A phenylalanine on a helix marked the site, with a proline one turn away and acidic side chains nearby. It belonged to the target, a SiaC family regulatory phosphoprotein domain-containing protein from Cytophagales.

Target sequence: MKSLLIESTPYTPKVWLDTKTNIFEISGESYSDDTVAFFEPIMEWLQEFLTKNTQPIEFNFCMNYLNTGTSKRFVMIISILEDYYKSSKVWTEVNWFVHTDDADIMTIGEDFQEYFETIPINIKFIRE

Starting nanobody (VHH): EVQLVESGGGLVQAGGSLRLSCVASGITVEKAALAWYRQPPGNERDWVATIVQEVTAYADSVKGRFTVSRDNAKNTLYLQMNSLEPEDTATYYCWDFAHEIWGQGTLVTVSS

The two are predicted to dock like this:
Amino acid sequence: MKSLLIESTPYTPKVWLDTKTNIFEISGESYSDDTVAFFEPIMEWLQEFLTKNTQPIEFNFCMNYLNTGTSKRFVMIISILEDYYKSSKVWTEVNWFVHTDDADIMTIGEDFQEYFETIPINIKFIRE
Amino acid sequence: EVQLVESGGGLVQAGGSLRLSCVASGITVEKAALAWYRQPPGNERDWVATIVQEVTAYADSVKGRFTVSRDNAKNTLYLQMNSLEPEDTATYYCWDFAHEIWGQGTLVTVSS
Repeated sequence: MKSLLIESTPYTPKVWLDTKTNIFEISGESYSDDTVAFFEPIMEWLQEFLTKNTQPIEFNFCMNYLNTGTSKRFVMIISILEDYYKSSKVWTEVNWFVHTDDADIMTIGEDFQEYFETIPINIKFIRE
Repeated sequence: EVQLVESGGGLVQAGGSLRLSCVASGITVEKAALAWYRQPPGNERDWVATIVQEVTAYADSVKGRFTVSRDNAKNTLYLQMNSLEPEDTATYYCWDFAHEIWGQGTLVTVSS
């Protein structure tokens, strides 16, 4: 399956789902009011990819800012990954990257850890 | 300057087909994340379809009937609408996520 690359913009994040390495990234800033329209093709890509995948997945979130709509989409993305992890037994992990002084981003990561009981969600700190 | 110009709307009977065009300038359609929206008379604007690279997604109400595509040589986004229903009557807009701009819209009226 072909890798998916969406370059970042002032309003939407970078999305790099690299099937050569199974290291997936969503990074940058997400301000768009209609997050369904932006993230739906990404989630459909992910669901199709997971029907074929047998290799471990590392899914990295490196956000500087995200709105409430984006965090709802992230819950859905992580739910898809957690269901896959539970059903396939293929190692699947989420890394939530935080600048050490960003309390808002940190709190979102901690909320995801509390909400998702099975998939590993690792909070990782970014050095300068 | 980024501009989006929609065209191809009109009056069509139920069960008919139309193809809408969205000509872009100031961006490269091949690399852009683009969407079609529609606004039925007196209602809010609803998402119809998104295309990015070779990946597409559709609202449930149009899935199987509408196809989004692009012609990179003409820098144009298309919406092929088949099996049109009166509920598809709306002004159709294209949208560029990167610049958060709309086109002017093109009206589609589906008669019963």

Every structure and binding outcome here was computed rather than measured. Numbering runs sequentially along each chain, not by an antibody scheme.

Initially, the binder's Phe97, in CDR3, rested against that phenylalanine, target Phe38. CDR2 spanned target Pro41 and the strand from Leu4 to Ile6, while binder framework residues Tyr37 and Trp47 met the start of the helix. Each step altered the template, meaning the best design so far.

## Step 1: CDR3

The way I see it, p.Glu100Pro was a predicted gain for binding. Both side chains lay against target Tyr11, so contacts did not explain it; proline may have stiffened CDR3 or removed an unhelpful charge. This variant became the template.

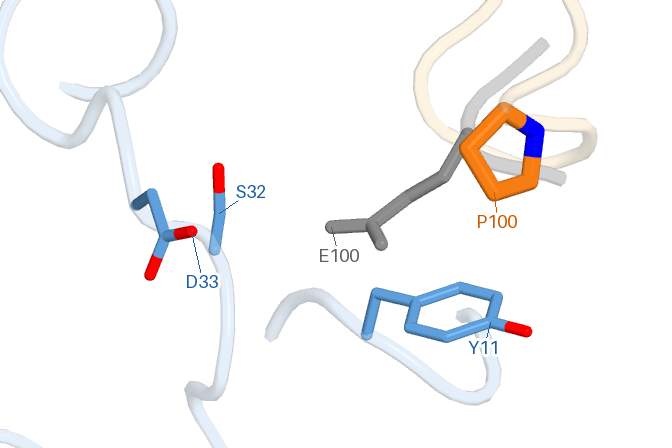
p.Glu100Pro, with the old side chain gray, the new one orange, and target Tyr11, Ser32 and Asp33 blue. Dashes in these pictures mark polar contacts in a single prediction; the text follows the consensus of the predictions, so the two can differ.

## Step 2: CDR2 and CDR3

Summary for p.Glu54Lys/p.Val55Tyr/p.Phe97Tyr: a large predicted setback. Binder position 54 switched its salt bridge from target Lys2 to Glu48, which the new Tyr55 also reached. However, binder Tyr97 lost target Thr12 and Ala37, and binder Trp47 lost target Val36 and Glu40. The new contacts apparently could not repay these losses, and the template stayed.

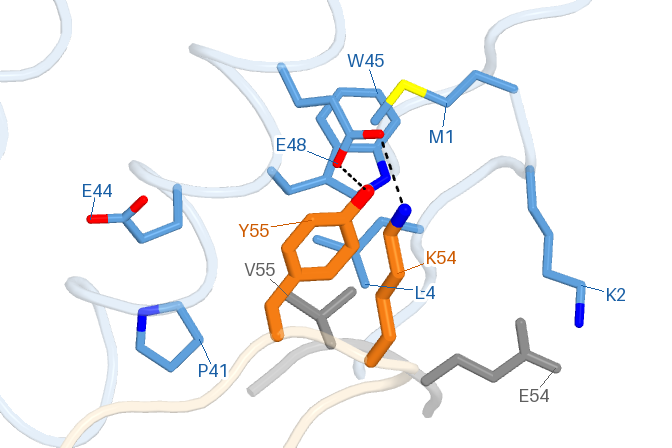
p.Val55Tyr and p.Glu54Lys near target Lys2, Pro41, Trp45 and Glu48.

## Step 3: CDR2 and CDR3

The p.Ala57Leu/p.Phe97Tyr variant, set against the template, was a far weaker predicted binder and was dropped. It could not be placed reliably. Binder Ala57 had sat against target Glu40 and Pro41, where leucine may have been too bulky, but the tyrosine could also have been responsible.

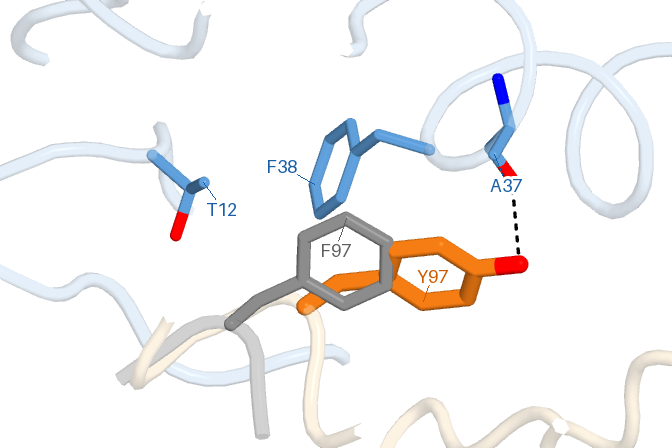
p.Phe97Tyr beside target Thr12, Ala37 and Phe38.

## Step 4: CDR3

With p.Ala98Gln present, the binder's hold was predicted to stay about the same. Glutamine leaned on target Thr9 as alanine had. Binder Val52 gained target Leu4 while binder Phe97 lost target Thr12, seemingly an even trade. The template was unchanged.

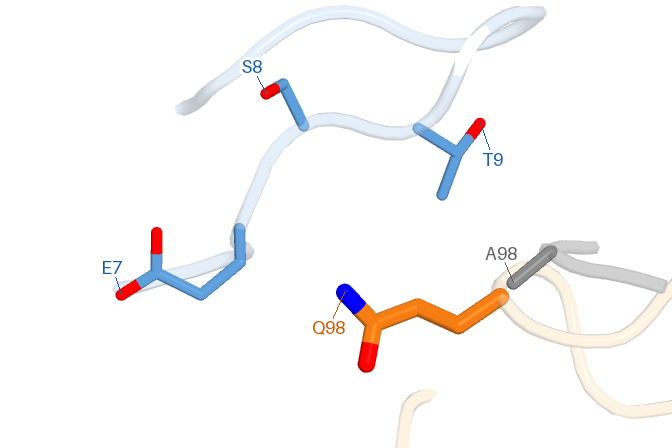
p.Ala98Gln beside target Glu7, Ser8 and Thr9.

## Step 5: CDR2 and CDR3

As I read it, p.Val52Ile/p.Phe97Leu was a predicted loss for binding. Isoleucine kept valine's contacts with target Ile6 and Pro41, but leucine retained only target Phe38. CDR2 also lost its bonds to target Lys2 and Ser3. Neither substitution was kept.

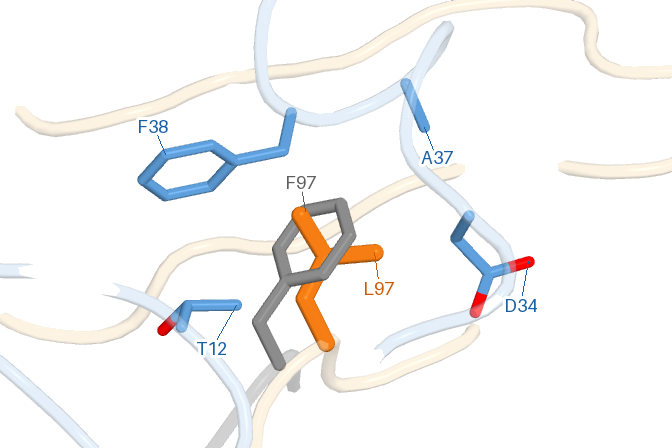
p.Phe97Leu among target Thr12, Asp34, Ala37 and Phe38.

## Step 6: CDR2 and CDR3

Summary for p.Val52Thr/p.Gln53Tyr/p.Phe97Asn: a large computed setback, not carried forward. No dependable complex emerged. Polar side chains may have suited target Ile6 and Phe38 poorly, and replacing binder Gln53 may have disturbed its hydrogen bonds to the target backbone at Ser3 and Leu5.

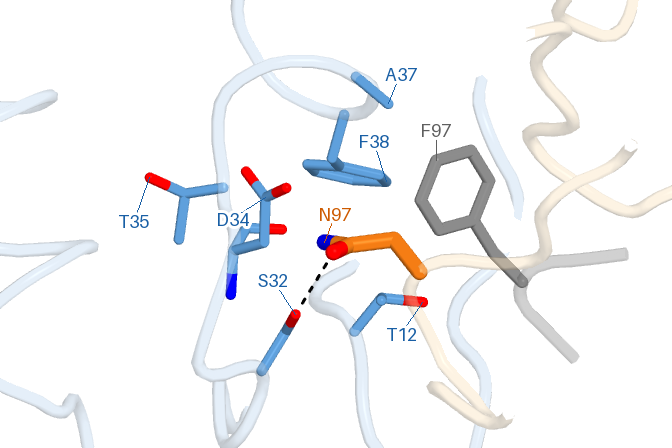
p.Phe97Asn near target Thr12, Asp34, Ala37 and Phe38.

## Step 7: CDR3

Set against the template, the p.Phe97Leu variant was a weaker predicted binder and was set aside. Leucine touched target Ala37 and Phe38 but not Thr12, and binder Tyr37 lost its packing against target Asp34. In these surroundings, leucine probably filled the space less fully than the ring.

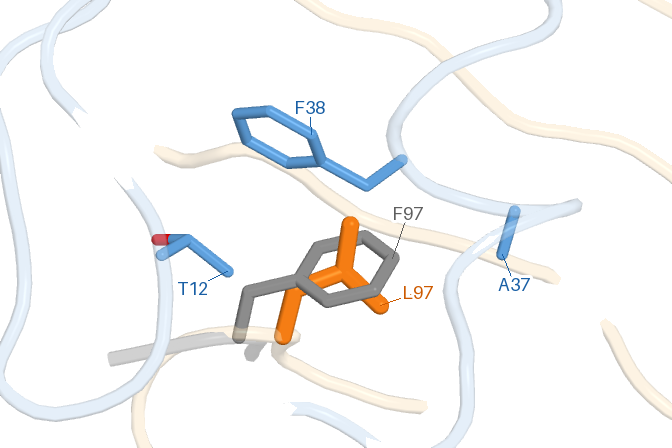
p.Phe97Leu beside target Thr12, Ala37 and Phe38.

## Step 8: CDR2

With p.Gln53Thr/p.Glu54Leu/p.Ala57Arg present, the hold was predicted to loosen sharply, so the template stood. The binding geometry was uncertain. Leucine could not form glutamate's salt bridge to target Lys2, and arginine may have crowded the helix, but blame could not be divided.

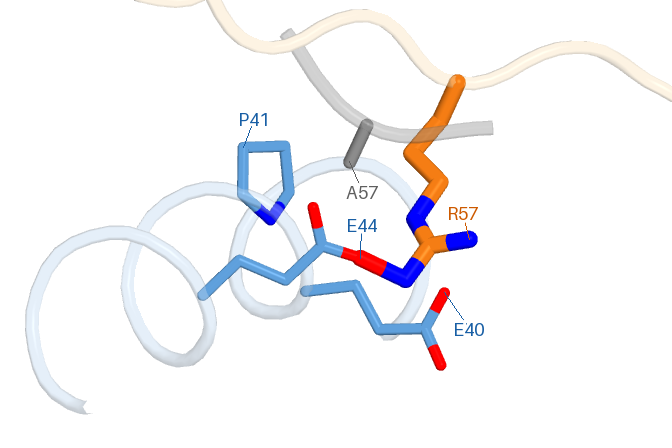
p.Ala57Arg facing target Glu40, Pro41 and Glu44.

## Step 9: CDR2 and CDR3

To my eye, p.Glu54Lys/p.Ala57Asp/p.Pro100Ile was a large predicted loss, with no trustworthy placement. Aspartate may have been repelled by target Glu40, which alanine had touched. The variant also reversed the charge facing target Lys2 and removed the helpful proline. It was discarded.

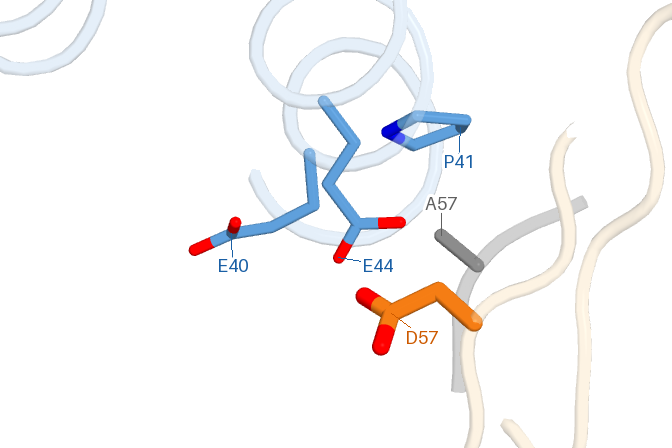
p.Ala57Asp facing target Glu40, Pro41 and Glu44.

## Step 10: CDR3

Summary for p.Phe97Gln: a predicted setback. Glutamine still reached target Phe38 but gave up Thr12 and Ala37. A flexible, polar amide was probably a poor replacement for a broad nonpolar surface, and the template kept phenylalanine.

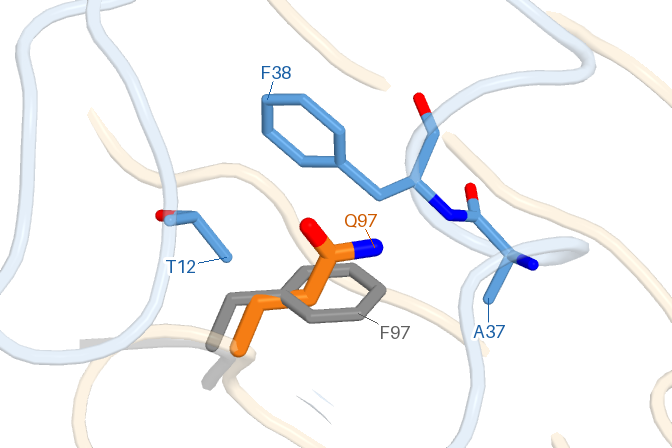
p.Phe97Gln beside target Thr12, Ala37 and Phe38.

## Step 11: CDR1 and CDR3

The p.Lys31Gln/p.Ala33Ile/p.Ala98Gln variant, set against the template, was a stronger predicted binder. In CDR1, Ile33 reached target Ile6 and Phe38, whereas alanine had made no lasting contact. Binder Gln98 added a hydrogen bond to the backbone of target Glu7, while binder position 31 had no steady partner either way.

Since p.Ala98Gln alone had been neutral, the added hydrophobic packing was a plausible cause, though not an isolated one. All three substitutions entered the template.

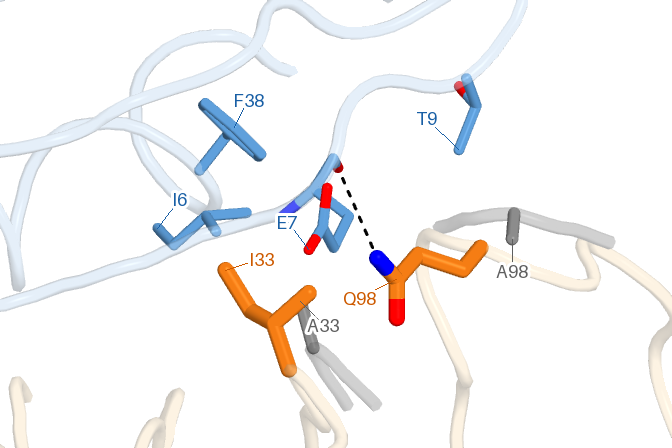
p.Ala98Gln and p.Ala33Ile with target Ile6, Glu7, Thr9 and Phe38.

## Step 12: all three loops

With p.Ile33Val/p.Val52Thr/p.Phe97Arg present, the modelled hold loosened greatly. Arginine hydrogen-bonded to target Thr12 and the Glu7 backbone, but valine only grazed target Ile6, threonine kept only target Pro41, and binder Gln53 left the strand. Polar bonds apparently did not make up for the lost fit. The template stayed.

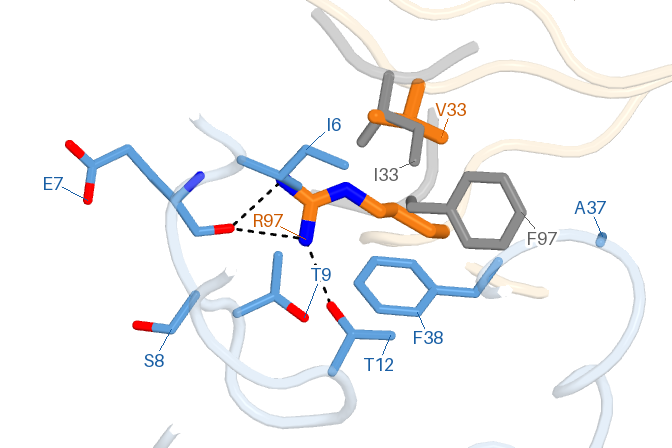
p.Phe97Arg and p.Ile33Val with target Ile6, Glu7, Thr12 and Phe38.

## Step 13: CDR2 and CDR3

The way I see it, p.Val52Tyr/p.Ala57Tyr/p.Phe97His was a large predicted loss. The variant found no convincing position and was dropped. Small side chains had flanked target Pro41, so tyrosines may not have fitted, while histidine offered target Phe38 a more polar partner.

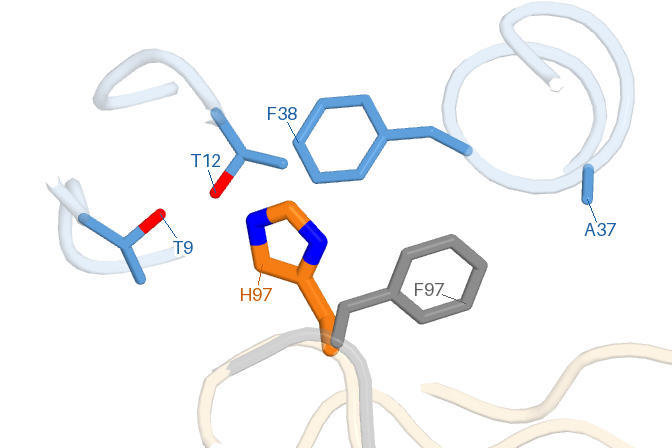
p.Phe97His, laid onto the earlier design's pose, near target Thr9, Thr12, Ala37 and Phe38.

## Step 14: CDR1 and CDR2

Summary for p.Ile33Asp/p.Val55Thr: a large predicted setback, not retained. The new contacts could not be established. Isoleucine had covered target Ile6 and Phe38, and valine target Pro41 and Trp45. Burying a charge or hydroxyl there would probably cost hydration with little return.

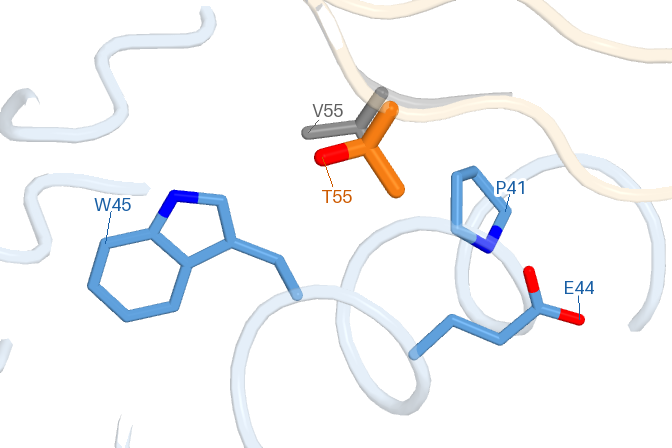
p.Val55Thr beside target Pro41, Glu44 and Trp45.

## Step 15: CDR1 and CDR3

Set against the template, the p.Gln31Glu/p.Phe97Leu variant was a stronger predicted binder and replaced it. Leucine kept target Ala37 and Phe38 and added Asp34, which also gained a hydrogen bond from binder Trp95. Binder Tyr37 and Thr50 settled against target Ala37, although binder Ile33 lost target Ile6.

Leucine alone had hurt in step 7. Perhaps the larger binder Ile33 now shared the covering of target Phe38, allowing a smaller partner. Binder Glu31 made no persistent contact, but its charge could have contributed.

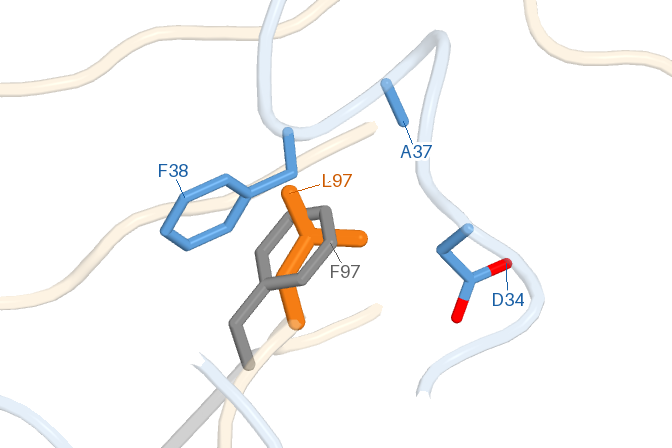
p.Phe97Leu against target Asp34, Ala37 and Phe38.

## Step 16: all three loops

With p.Ile33Val/p.Val52Ile/p.Leu97Ile present, the hold was predicted to loosen. Binder positions 33 and 97 kept their partners, but Ile52 lost target Leu4, and binder Gln53 lost its bond to target Ser3. That bond had also vanished in step 5, suggesting that the extra methyl group nudged CDR2. The template stood.

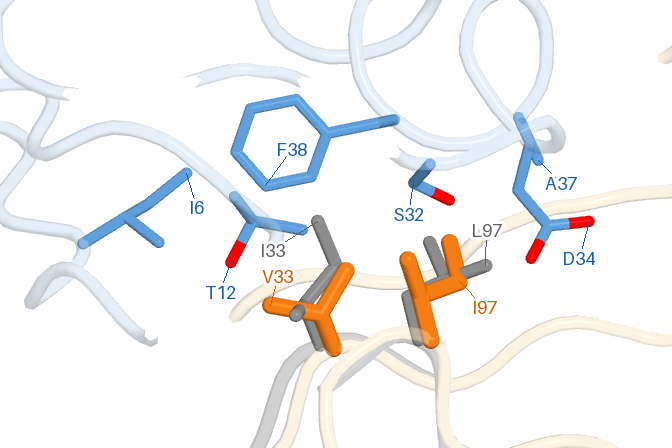
p.Leu97Ile and p.Ile33Val with target Ile6, Asp34, Ala37 and Phe38.

## Step 17: CDR2 and CDR3

As I read it, p.Thr50Ser/p.Leu97Val was a predicted loss. Serine preserved the hydrogen bond to the backbone of target Ala37 but not the packing there, and valine fell short of target Asp34. Contacts gained elsewhere apparently did not offset the trimming, and neither substitution was kept.

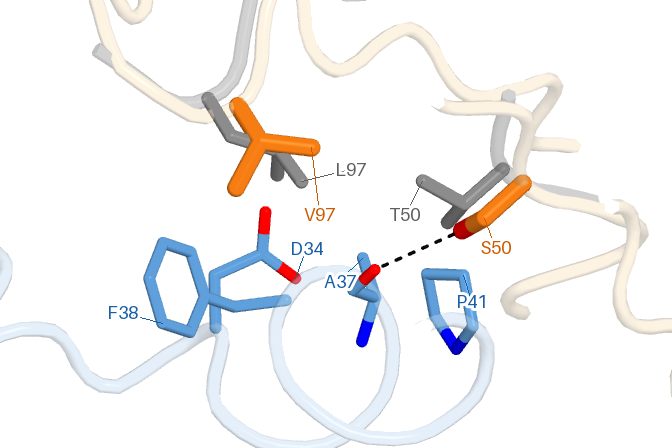
p.Leu97Val and p.Thr50Ser with target Asp34, Ala37, Phe38 and Pro41.

## Step 18: CDR2 and CDR3

Summary for p.Val55Pro/p.Trp95Phe: a large computed setback. Phenylalanine touched target Asp34 but lacked tryptophan's hydrogen-bonding NH. Proline still met target Pro41 and Trp45, yet may have reshaped CDR2, which lost contact with target Ser3 and Leu4. The template was unchanged.

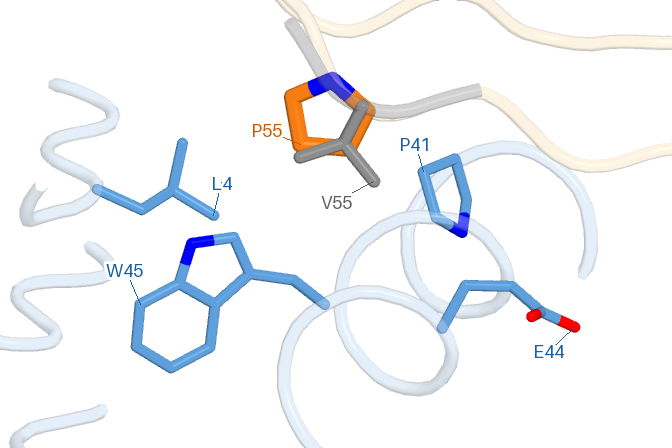
p.Val55Pro near target Leu4, Pro41, Glu44 and Trp45.

## Step 19: CDR1 and CDR2

The p.Ile33Ser/p.Thr50Leu/p.Val55Phe variant, set against the template, was a far weaker predicted binder and was discarded. Its placement was unresolved. Serine offered little to target Phe38, leucine lacked threonine's hydroxyl, and both enlarged side chains may have crowded target Pro41.

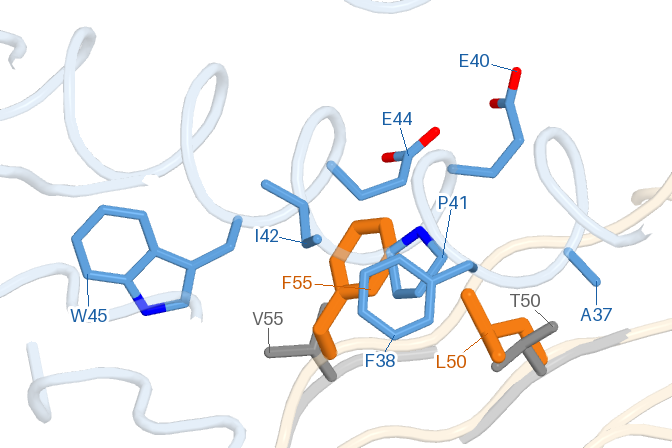
p.Val55Phe and p.Thr50Leu, laid onto the earlier design's pose, near target Ala37, Phe38, Pro41 and Trp45.

## What the predictions favored

The best design came from step 15 and carried p.Lys31Glu/p.Ala33Ile/p.Phe97Leu/p.Ala98Gln/p.Glu100Pro. It was predicted to bind far better than the start, with a confidently modelled interface.

Final sequence: EVQLVESGGGLVQAGGSLRLSCVASGITVEEAILAWYRQPPGNERDWVATIVQEVTAYADSVKGRFTVSRDNAKNTLYLQMNSLEPEDTATYYCWDLQHPIWGQGTLVTVSS

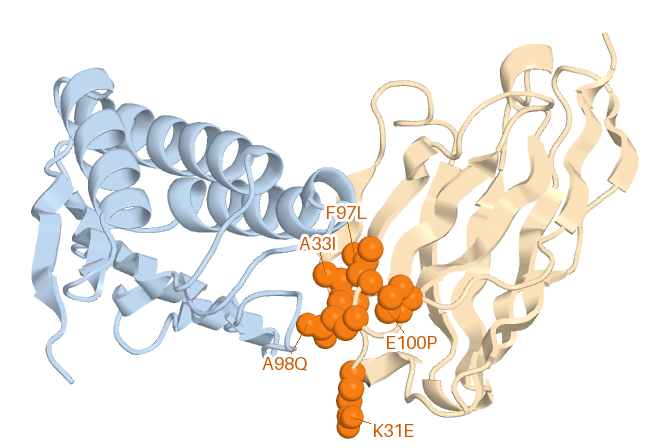
The final complex, with the target pale blue, the binder pale orange, and side chains differing from the start as orange spheres.

The predictions favored a closely fitted nonpolar core. Binder Ile33 and Leu97 shared target Phe38, although phenylalanine had been preferred at 97 in an earlier template. Compact binder residues Thr50, Val52, Val55 and Ala57 surrounded target Pro41, with framework Trp47 alongside on the helix.

Around this core, the favored design offered hydrogen bonds: Tyr37 and Trp95 to target Asp34, Thr50 and Gln53 to the target backbone, and Gln98 to target Thr12 and the Glu7 backbone. Proline was preferred to glutamate at binder position 100.

The predictions argued against polar replacements at binder positions 33, 52 and 97, extra bulk at 50, 52, 55 and 57, and changes that pulled Gln53 off the target strand. Most of those warnings came from combined substitutions, so they applied more firmly to the combinations than to any single residue.